# Fitting a minibinder to a CBS domain-containing protein

A surface that mixes oily and polar groups poses a chemical problem: a binder must cover the former while replacing the hydrogen bonds that the latter make with water. The target here, a CBS domain-containing protein from a Saprospirales bacterium, presents such a site, with leucines and aromatic rings among serines and charged residues.

Target sequence: MYNCASDPVSKIMTSDVICVSPNQTMEEVERVFNENAINHLPVVNENREILGMVSKSDVYKVSYGLSVFHNRYKKVYNQSLFRSLLVSDVMTENVASLSKDKSIGVAIGIFKENLFRALPIVEDKVVVGIVTPIDIISKCVAP

Starting minibinder, 65 residues: PTRHARLAENALRESYEAVKGLEDKDEAKNALQYQLNRIESLYKLTDDELKYVRKVFEELYRKIN

Modelled complex:
Amino acid sequence: MYNCASDPVSKIMTSDVICVSPNQTMEEVERVFNENAINHLPVVNENREILGMVSKSDVYKVSYGLSVFHNRYKKVYNQSLFRSLLVSDVMTENVASLSKDKSIGVAIGIFKENLFRALPIVEDKVVVGIVTPIDIISKCVAP
Amino acid sequence: PTRHARLAENALRESYEAVKGLEDKDEAKNALQYQLNRIESLYKLTDDELKYVRKVFEELYRKIN
């Protein structure tokens, strides 16, 4: 009751995970972020094995544009890049992942020690979920 | 050319279309160069793909005059 840290991470993970492939464009990624209340997407191969992560901040880095003096064509330039830049160009590789059977306490430790804001949950490299610090706060701490 | 090189080419051509009508031709050239620099910085292109993309850039750059 008080200590959800010993429970498996699978109890609190989002199991209906939206993933993207390295061959998709950043336009598709932007659309996914705009249509969903999520900030991170696992990047997977054809077998749904984890390759990396892409985030809303990655979208902002791509969209960081021309100076104030060139605002007129900034939108077209960013749209042109979004249609042509691949997820594989932008994604963070070598991301930490966690087995679905590991404890929430392990996930907390990873969040405390690392820069990642979302943790892909795997079964033998296959993405089966995602956990954020908000998931832990919402599902373990708040009744 | 590869799909990746064609995508980068399309980005350059769309960028050219956006600036080709500017009265300030130096501004148009600088803007196109800026987009090439972003492509070279952001895209993980092979040497051959980059050579192709630079060839497209040179063609478009000359057209701004």

All structures and binding outcomes here are predictions, with no experimental measurements behind them. Each round edits the parent sequence, the best design so far, which is replaced only when a variant improves on it. Residues belong to the binder unless marked as the target's.

## Round 1

The variant with R to K at position 62 is predicted to bind neither more strongly nor more weakly than the parent sequence. Neither side chain makes lasting contact with the target from this spot in helix 3, and R62 stays.

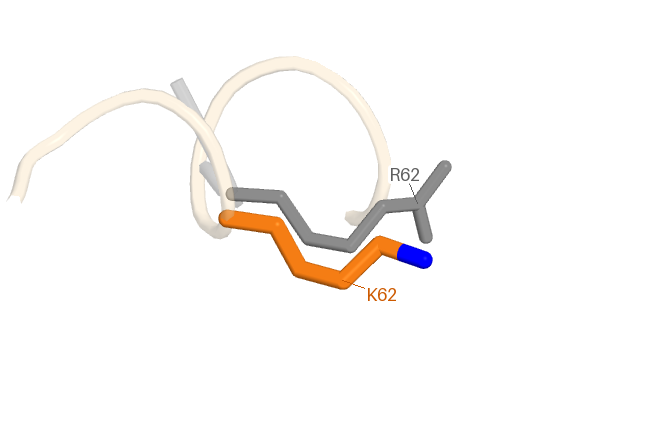
R to K at position 62, with no target residue near enough to draw; close-ups show old side chains in gray, new ones in orange and target residues in blue. Throughout, dashed lines are the polar contacts of just the one model drawn; only those that persist from model to model count as bonds in the text.

## Round 2

Relative to the parent sequence, a variant with S to G at position 15, L to Q at position 42 and Y to K at position 43 is expected to bind better. In helix 1, G15 trades serine's packing on target Y77 for a backbone hydrogen bond. At the end of helix 2, where leucine only grazes the surface, Q42 rests against target V62 and L85.

In the following loop, K43 gives up tyrosine's contact with target L81 but forms a salt bridge with target D89. Charge pairing plausibly helps, though no edit is tested alone. All three enter the parent sequence.

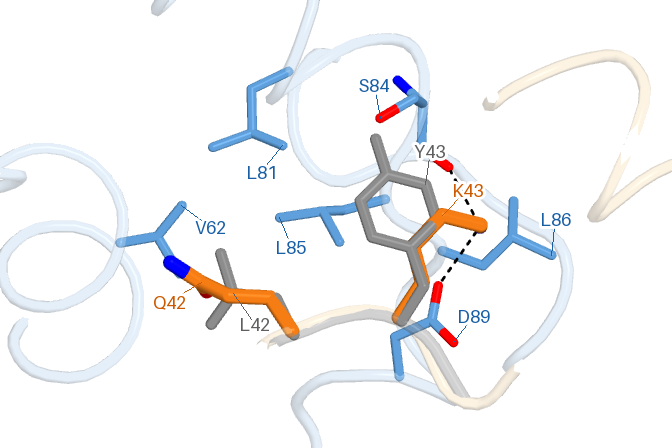
Y to K at position 43 and L to Q at position 42, with target V62, S84, L85 and D89.

## Round 3

The variant with R to Y at position 3, L to M at position 22 and Q to E at position 35 is dropped, as it is predicted to bind far worse. In the parent sequence, L22 touches target Y73, while R3 and Q35 hydrogen-bond to the backbone of target N23 and Y77, respectively. The variant cannot be placed reliably, but glutamate's inability to donate a hydrogen bond is one possible cause.

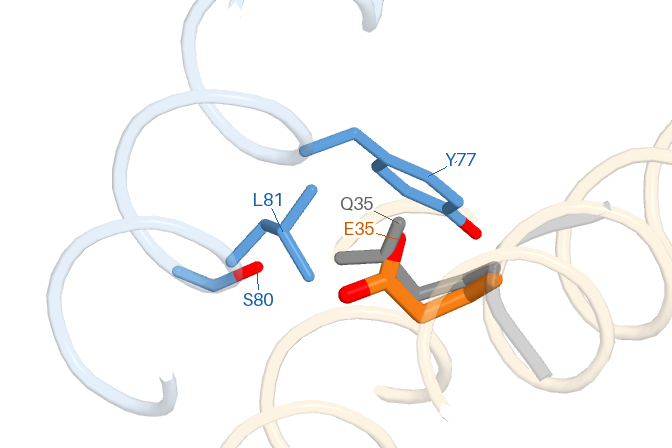
Q to E at position 35, overlaid on the parent pose, with target Y77, S80 and L81.

## Round 4

The computed affinity conferred by E to Q at position 14, A to L at position 18 and R to M at position 38 trails far behind that of the parent sequence. Q14 reduces a salt bridge with target R83 to a hydrogen bond. M38, in helix 2, touches target G65 but loses arginine's hydrogen bond to target N78 and packing against target L81. These losses may outweigh the wider reach of L18 across target Y73, V76 and Y77.

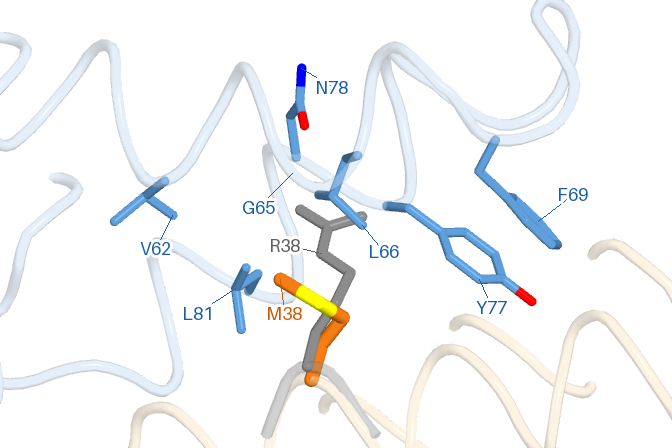
R to M at position 38, with target G65, N78 and L81.

## Round 5

As far as predicted binding goes, R to H at position 38 is highly detrimental. Histidine settles against target G65 and L66, abandoning target N78 and L81. This single edit suggests that the position needs arginine's long reach to a hydrogen-bond partner.

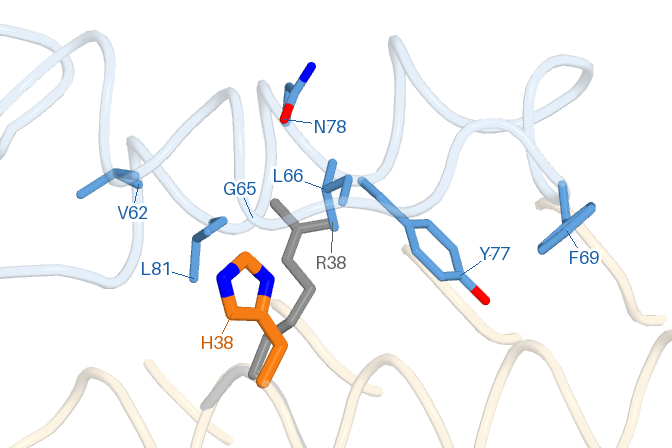
R to H at position 38, with target G65, L66, N78 and L81.

## Round 6

With K to A at position 51, modelled affinity falls sharply. K51, in helix 3, has no persistent target contact, and the variant's placement is uncertain. The contacts do not explain this loss.

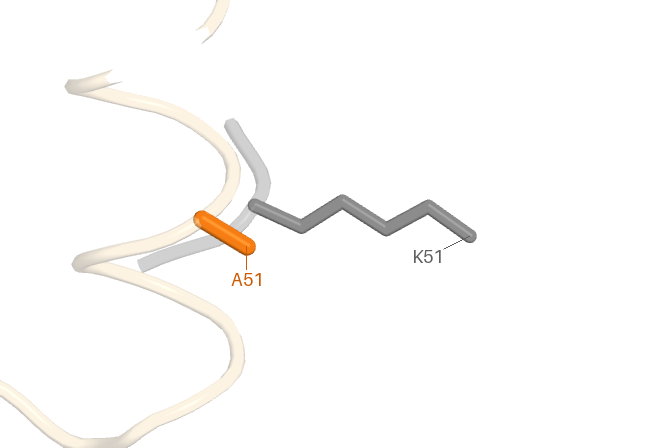
K to A at position 51, overlaid on the parent pose, with no target residue in drawing range.

## Round 7

Built with R to K at position 3, E to F at position 14 and Y to I at position 16, this variant is predicted to be much the weaker binder. No dependable pose emerges. Phenylalanine cannot reproduce the salt bridge from E14 to target R83, although altering R3, or Y16 at the fringe of the interface, may also matter.

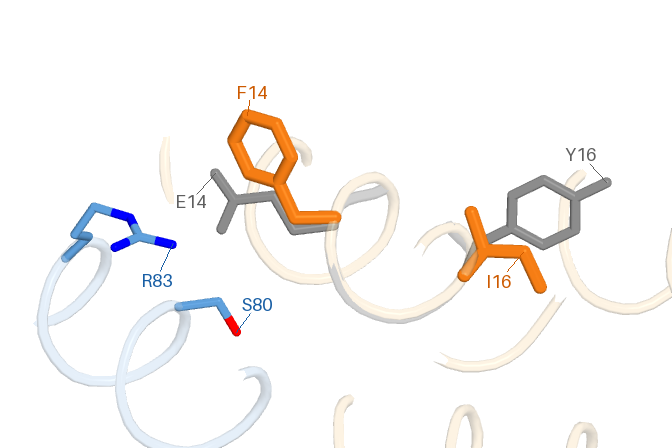
E to F at position 14 and Y to I at position 16, overlaid on the parent pose, with target S80 and R83.

## Round 8

Relative to the parent sequence, the variant with L to F at position 7 is expected to bind far worse. L7 nestles against target S84 and L86 from helix 1. A rigid ring may be too bulky there, though the variant's pose is too uncertain to confirm it.

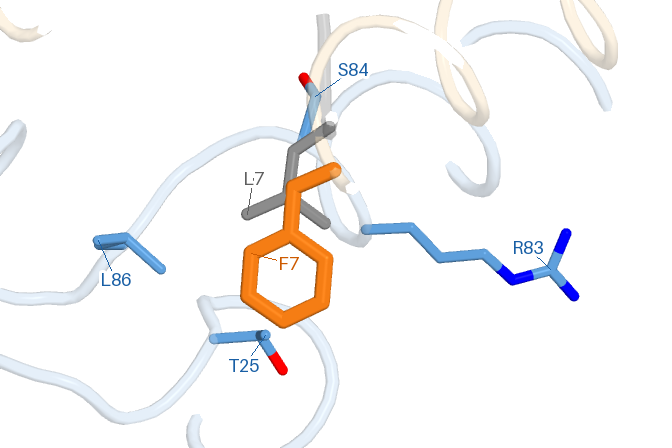
L to F at position 7, with target T25, R83, S84 and L86.

## Round 9

The variant with L to Q at position 7, Q to E at position 35 and K to A at position 43 is set aside, its predicted binding much poorer. It has no trustworthy pose. Any of the edits could contribute, since they make a packing residue polar, remove a hydrogen-bond donor and delete the charge paired with target D89.

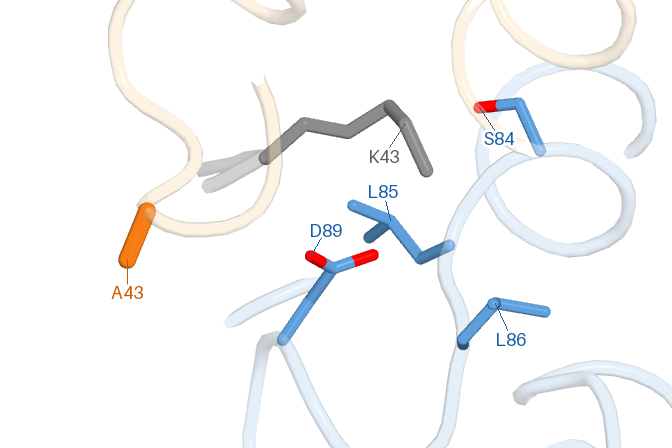
K to A at position 43, overlaid on the parent pose, with target S84, L85 and D89.

## Round 10

The predicted affinity conferred by E to Q at position 14, I to E at position 39 and Q to K at position 42 lies far below that of the parent sequence. The binding geometry is unresolved. Possible costs include losing the salt bridge to target R83 and bringing charges near the nonpolar target residues V62, L81 and L85.

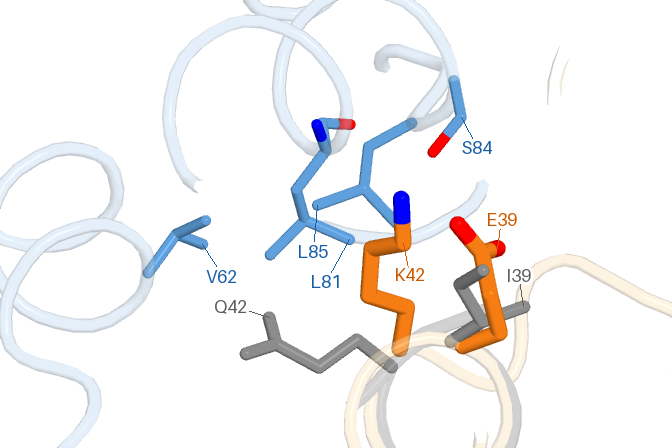
Q to K at position 42 and I to E at position 39, overlaid on the parent pose, with target V62, L81 and L85.

## Round 11

As far as predicted binding goes, Y to F at position 34 is beneficial. In helix 2, tyrosine lies against target L66 and V68 and hydrogen-bonds to the backbone of the former. Without its hydroxyl, the ring lies against target G65 and F69, a patch that may suit a purely nonpolar aromatic group. R38 also moves its hydrogen bond from target N78 to the backbone of target Y77. F34 joins the parent sequence.

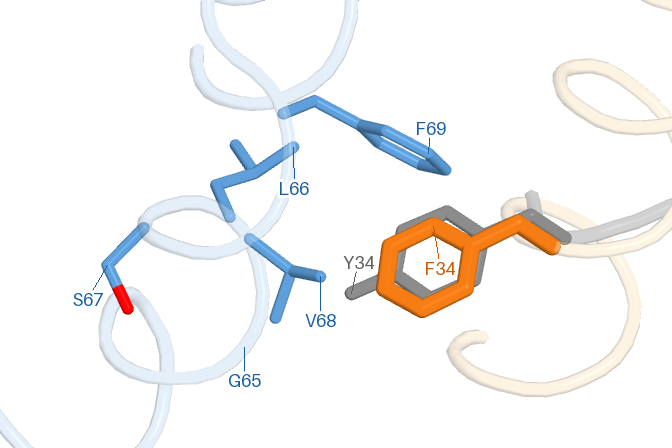
Y to F at position 34, with target G65, L66, V68 and F69.

## Round 12

With E to D at position 17, S to A at position 41 and D to P at position 47, computed affinity falls steeply. None of the original residues steadily engages the target, and the variant has no reliable placement, so the contacts offer no explanation.

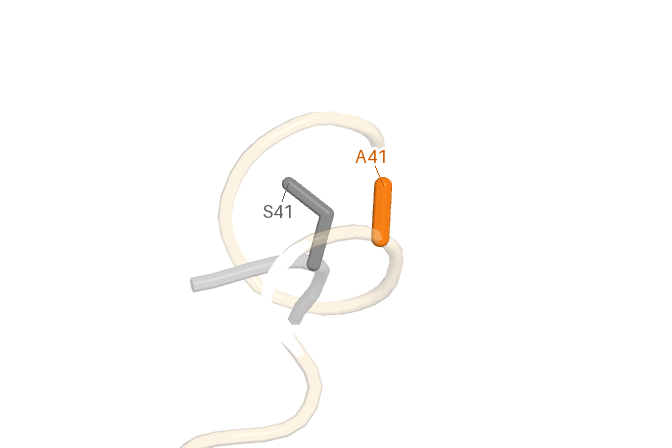
S to A at position 41, overlaid on the parent pose, with no target residue near enough to show.

## Round 13

The variant with Q to A at position 35 is modelled as a far weaker binder than the parent sequence. Alanine still touches target Y77 but loses the hydrogen bond to its backbone, as does R38, and F34 leaves target F69. Glutamine's amide appears to help hold helix 2 in position.

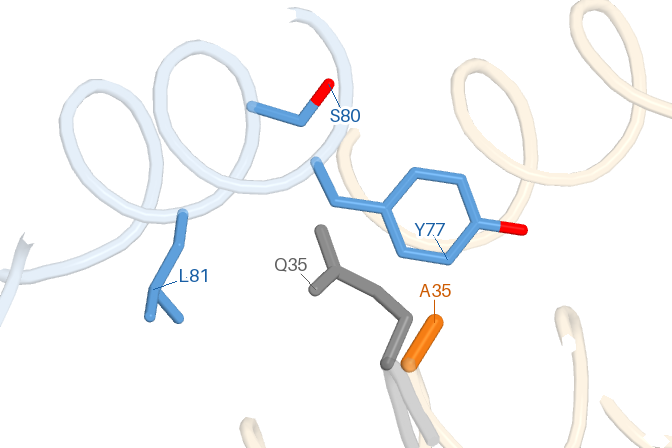
Q to A at position 35, with target Y77, S80 and L81.

## Round 14

Relative to the parent sequence, a variant with A to S at position 31, L to F at position 32 and R to L at position 38 is expected to bind much worse. S31 exchanges packing on target Y77 for a backbone hydrogen bond, while position 32 remains marginal. L38 keeps target L66 but loses target L81 and the bond to target Y77, consistent with a need for arginine.

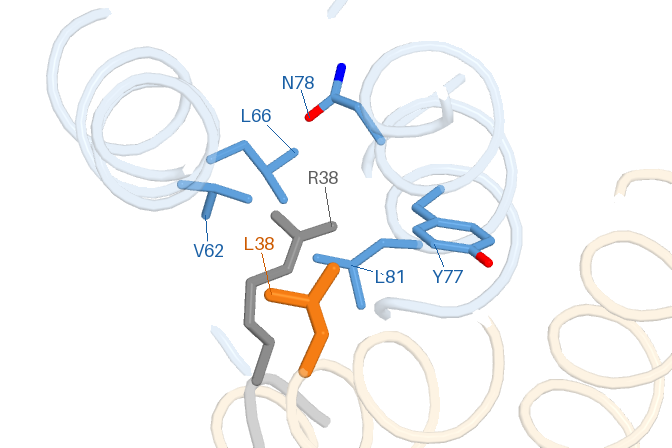
R to L at position 38, with target L66, Y77 and L81.

## Round 15

The variant with A to N at position 11, Q to K at position 42 and K to H at position 43 is discarded for far weaker predicted binding. N11 gains hydrogen bonds to target S80, but K42 leaves target V62 and L85 for target L81, and H43 lacks the salt bridge to target D89. Added hydrogen bonds evidently need not offset losses elsewhere.

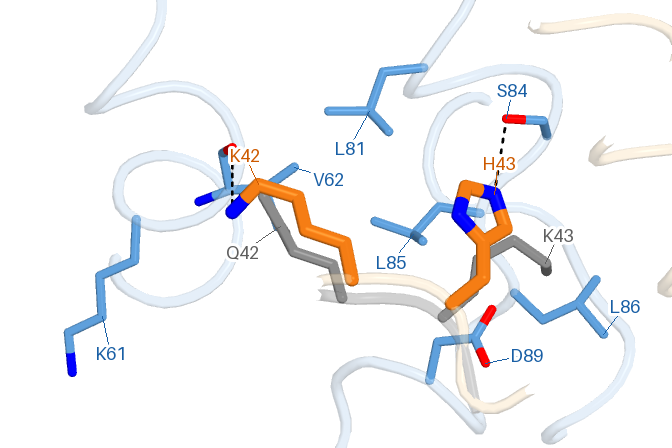
K to H at position 43 and Q to K at position 42, with target V62, L81, L85 and D89.

## Round 16

The modelled affinity conferred by L to I at position 22, R to T at position 38 and Q to I at position 42 trails that of the parent sequence by a wide margin. I22 retains target Y73, while I42 keeps target L85 but loses target V62. Both the short T38 and the unedited Q35 lack their hydrogen bonds to target Y77, a plausible source of the decline.

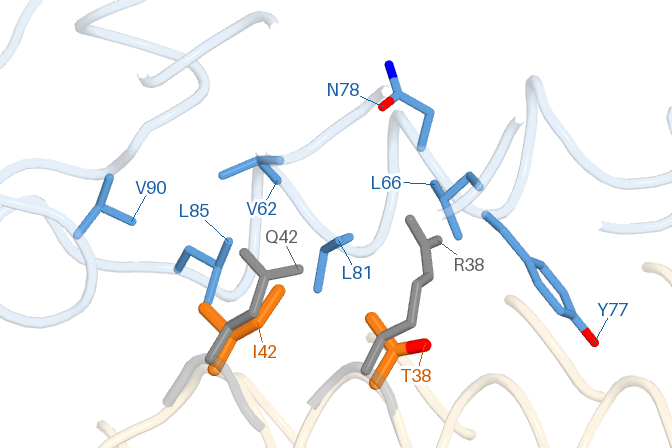
Q to I at position 42 and R to T at position 38, with target V62, Y77, L81 and L85.

## Round 17

For computed binding, L to I at position 32 is strongly detrimental. L32 only brushes target Y77, and the variant's pose is uncertain, so contacts explain little. Isoleucine branches close to the backbone and might disturb helix 2.

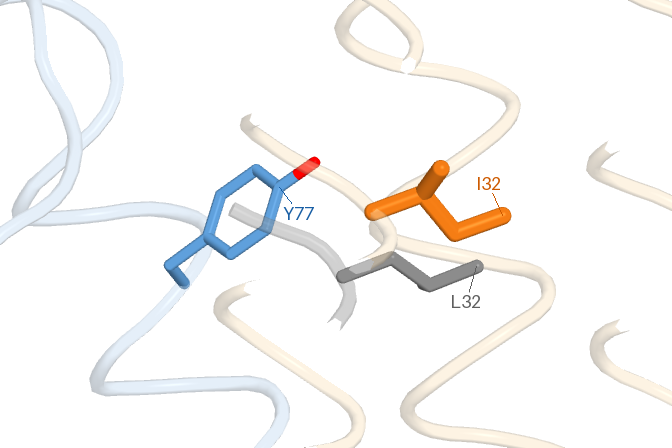
L to I at position 32, with target Y77.

## Round 18

With R to V at position 38, Q to K at position 42 and K to N at position 44, predicted affinity drops greatly. Valine's side chain cannot hydrogen-bond to target Y77, and K42 loses target V62. In the loop, N44 preserves hydrogen bonds to target S88 and D89 but forfeits the salt bridge to target E93. Each loss may contribute.

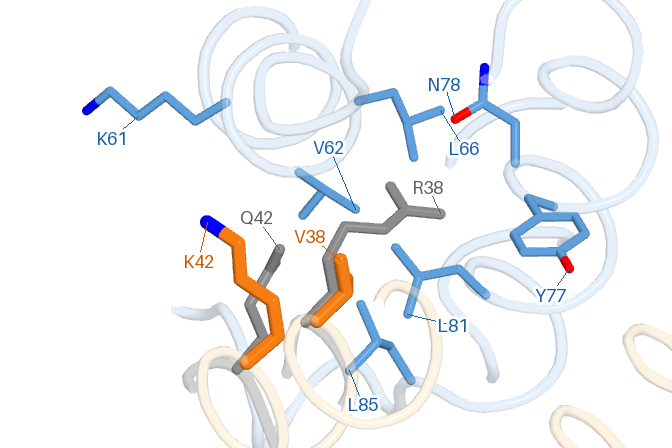
R to V at position 38 and Q to K at position 42, with target V62, Y77, L81 and L85.

## Round 19

Built with F to E at position 34, this variant is predicted to be by far the weaker binder. It cannot be positioned with confidence. A carboxylate is costly to strip of water and probably replaces the ring poorly against target G65 and F69.

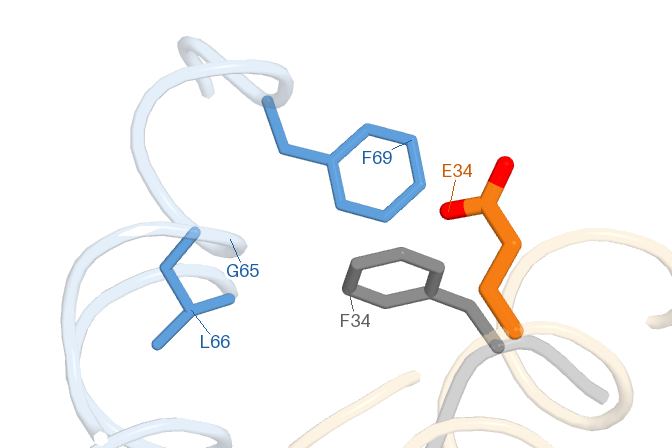
F to E at position 34, overlaid on the parent pose, with target G65, L66 and F69.

## What the target wants from a binder

The best design comes from round 11 and carries G15, F34, Q42 and K43. It is predicted to bind far better than the starting design, with a confidently modelled interface.

Final sequence: PTRHARLAENALREGYEAVKGLEDKDEAKNALQFQLNRIESQKKLTDDELKYVRKVFEELYRKIN

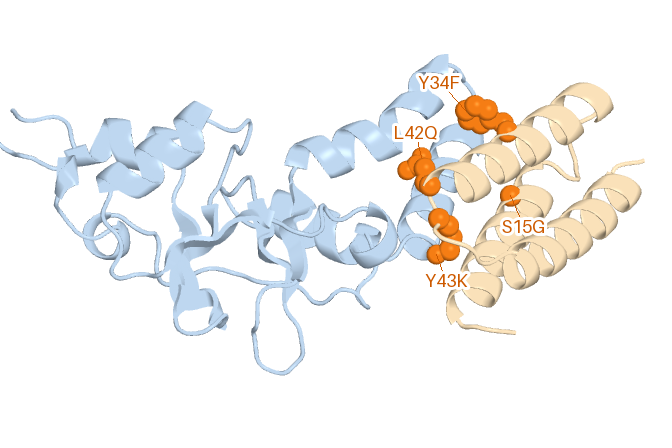
The final complex, with the target in pale blue, the binder in pale orange and side chains that differ from the start as orange spheres.

In helix 2, the predictions favor a nonpolar ring at position 34 against target G65 and F69, with an amide at 35 and arginine at 38 donating hydrogen bonds to the backbone of target Y77. In helix 1, they prefer leucine to phenylalanine at position 7, beside target L86. Single edits support each of these choices.

Less certainly, because the edits come in groups, they favor complementary charges: E14 opposite target R83, K43 opposite target D89 and K44 opposite target E93. The same caution applies to the small G15 beside target Y77 and the neutral Q42 against target V62 and L85.

The predictions argue against shortening residues 35 or 38, placing a negative charge at 34, or removing the salt bridges. They also favor keeping L32 and K51, a reminder that a residue with little or no target contact is not always free to change.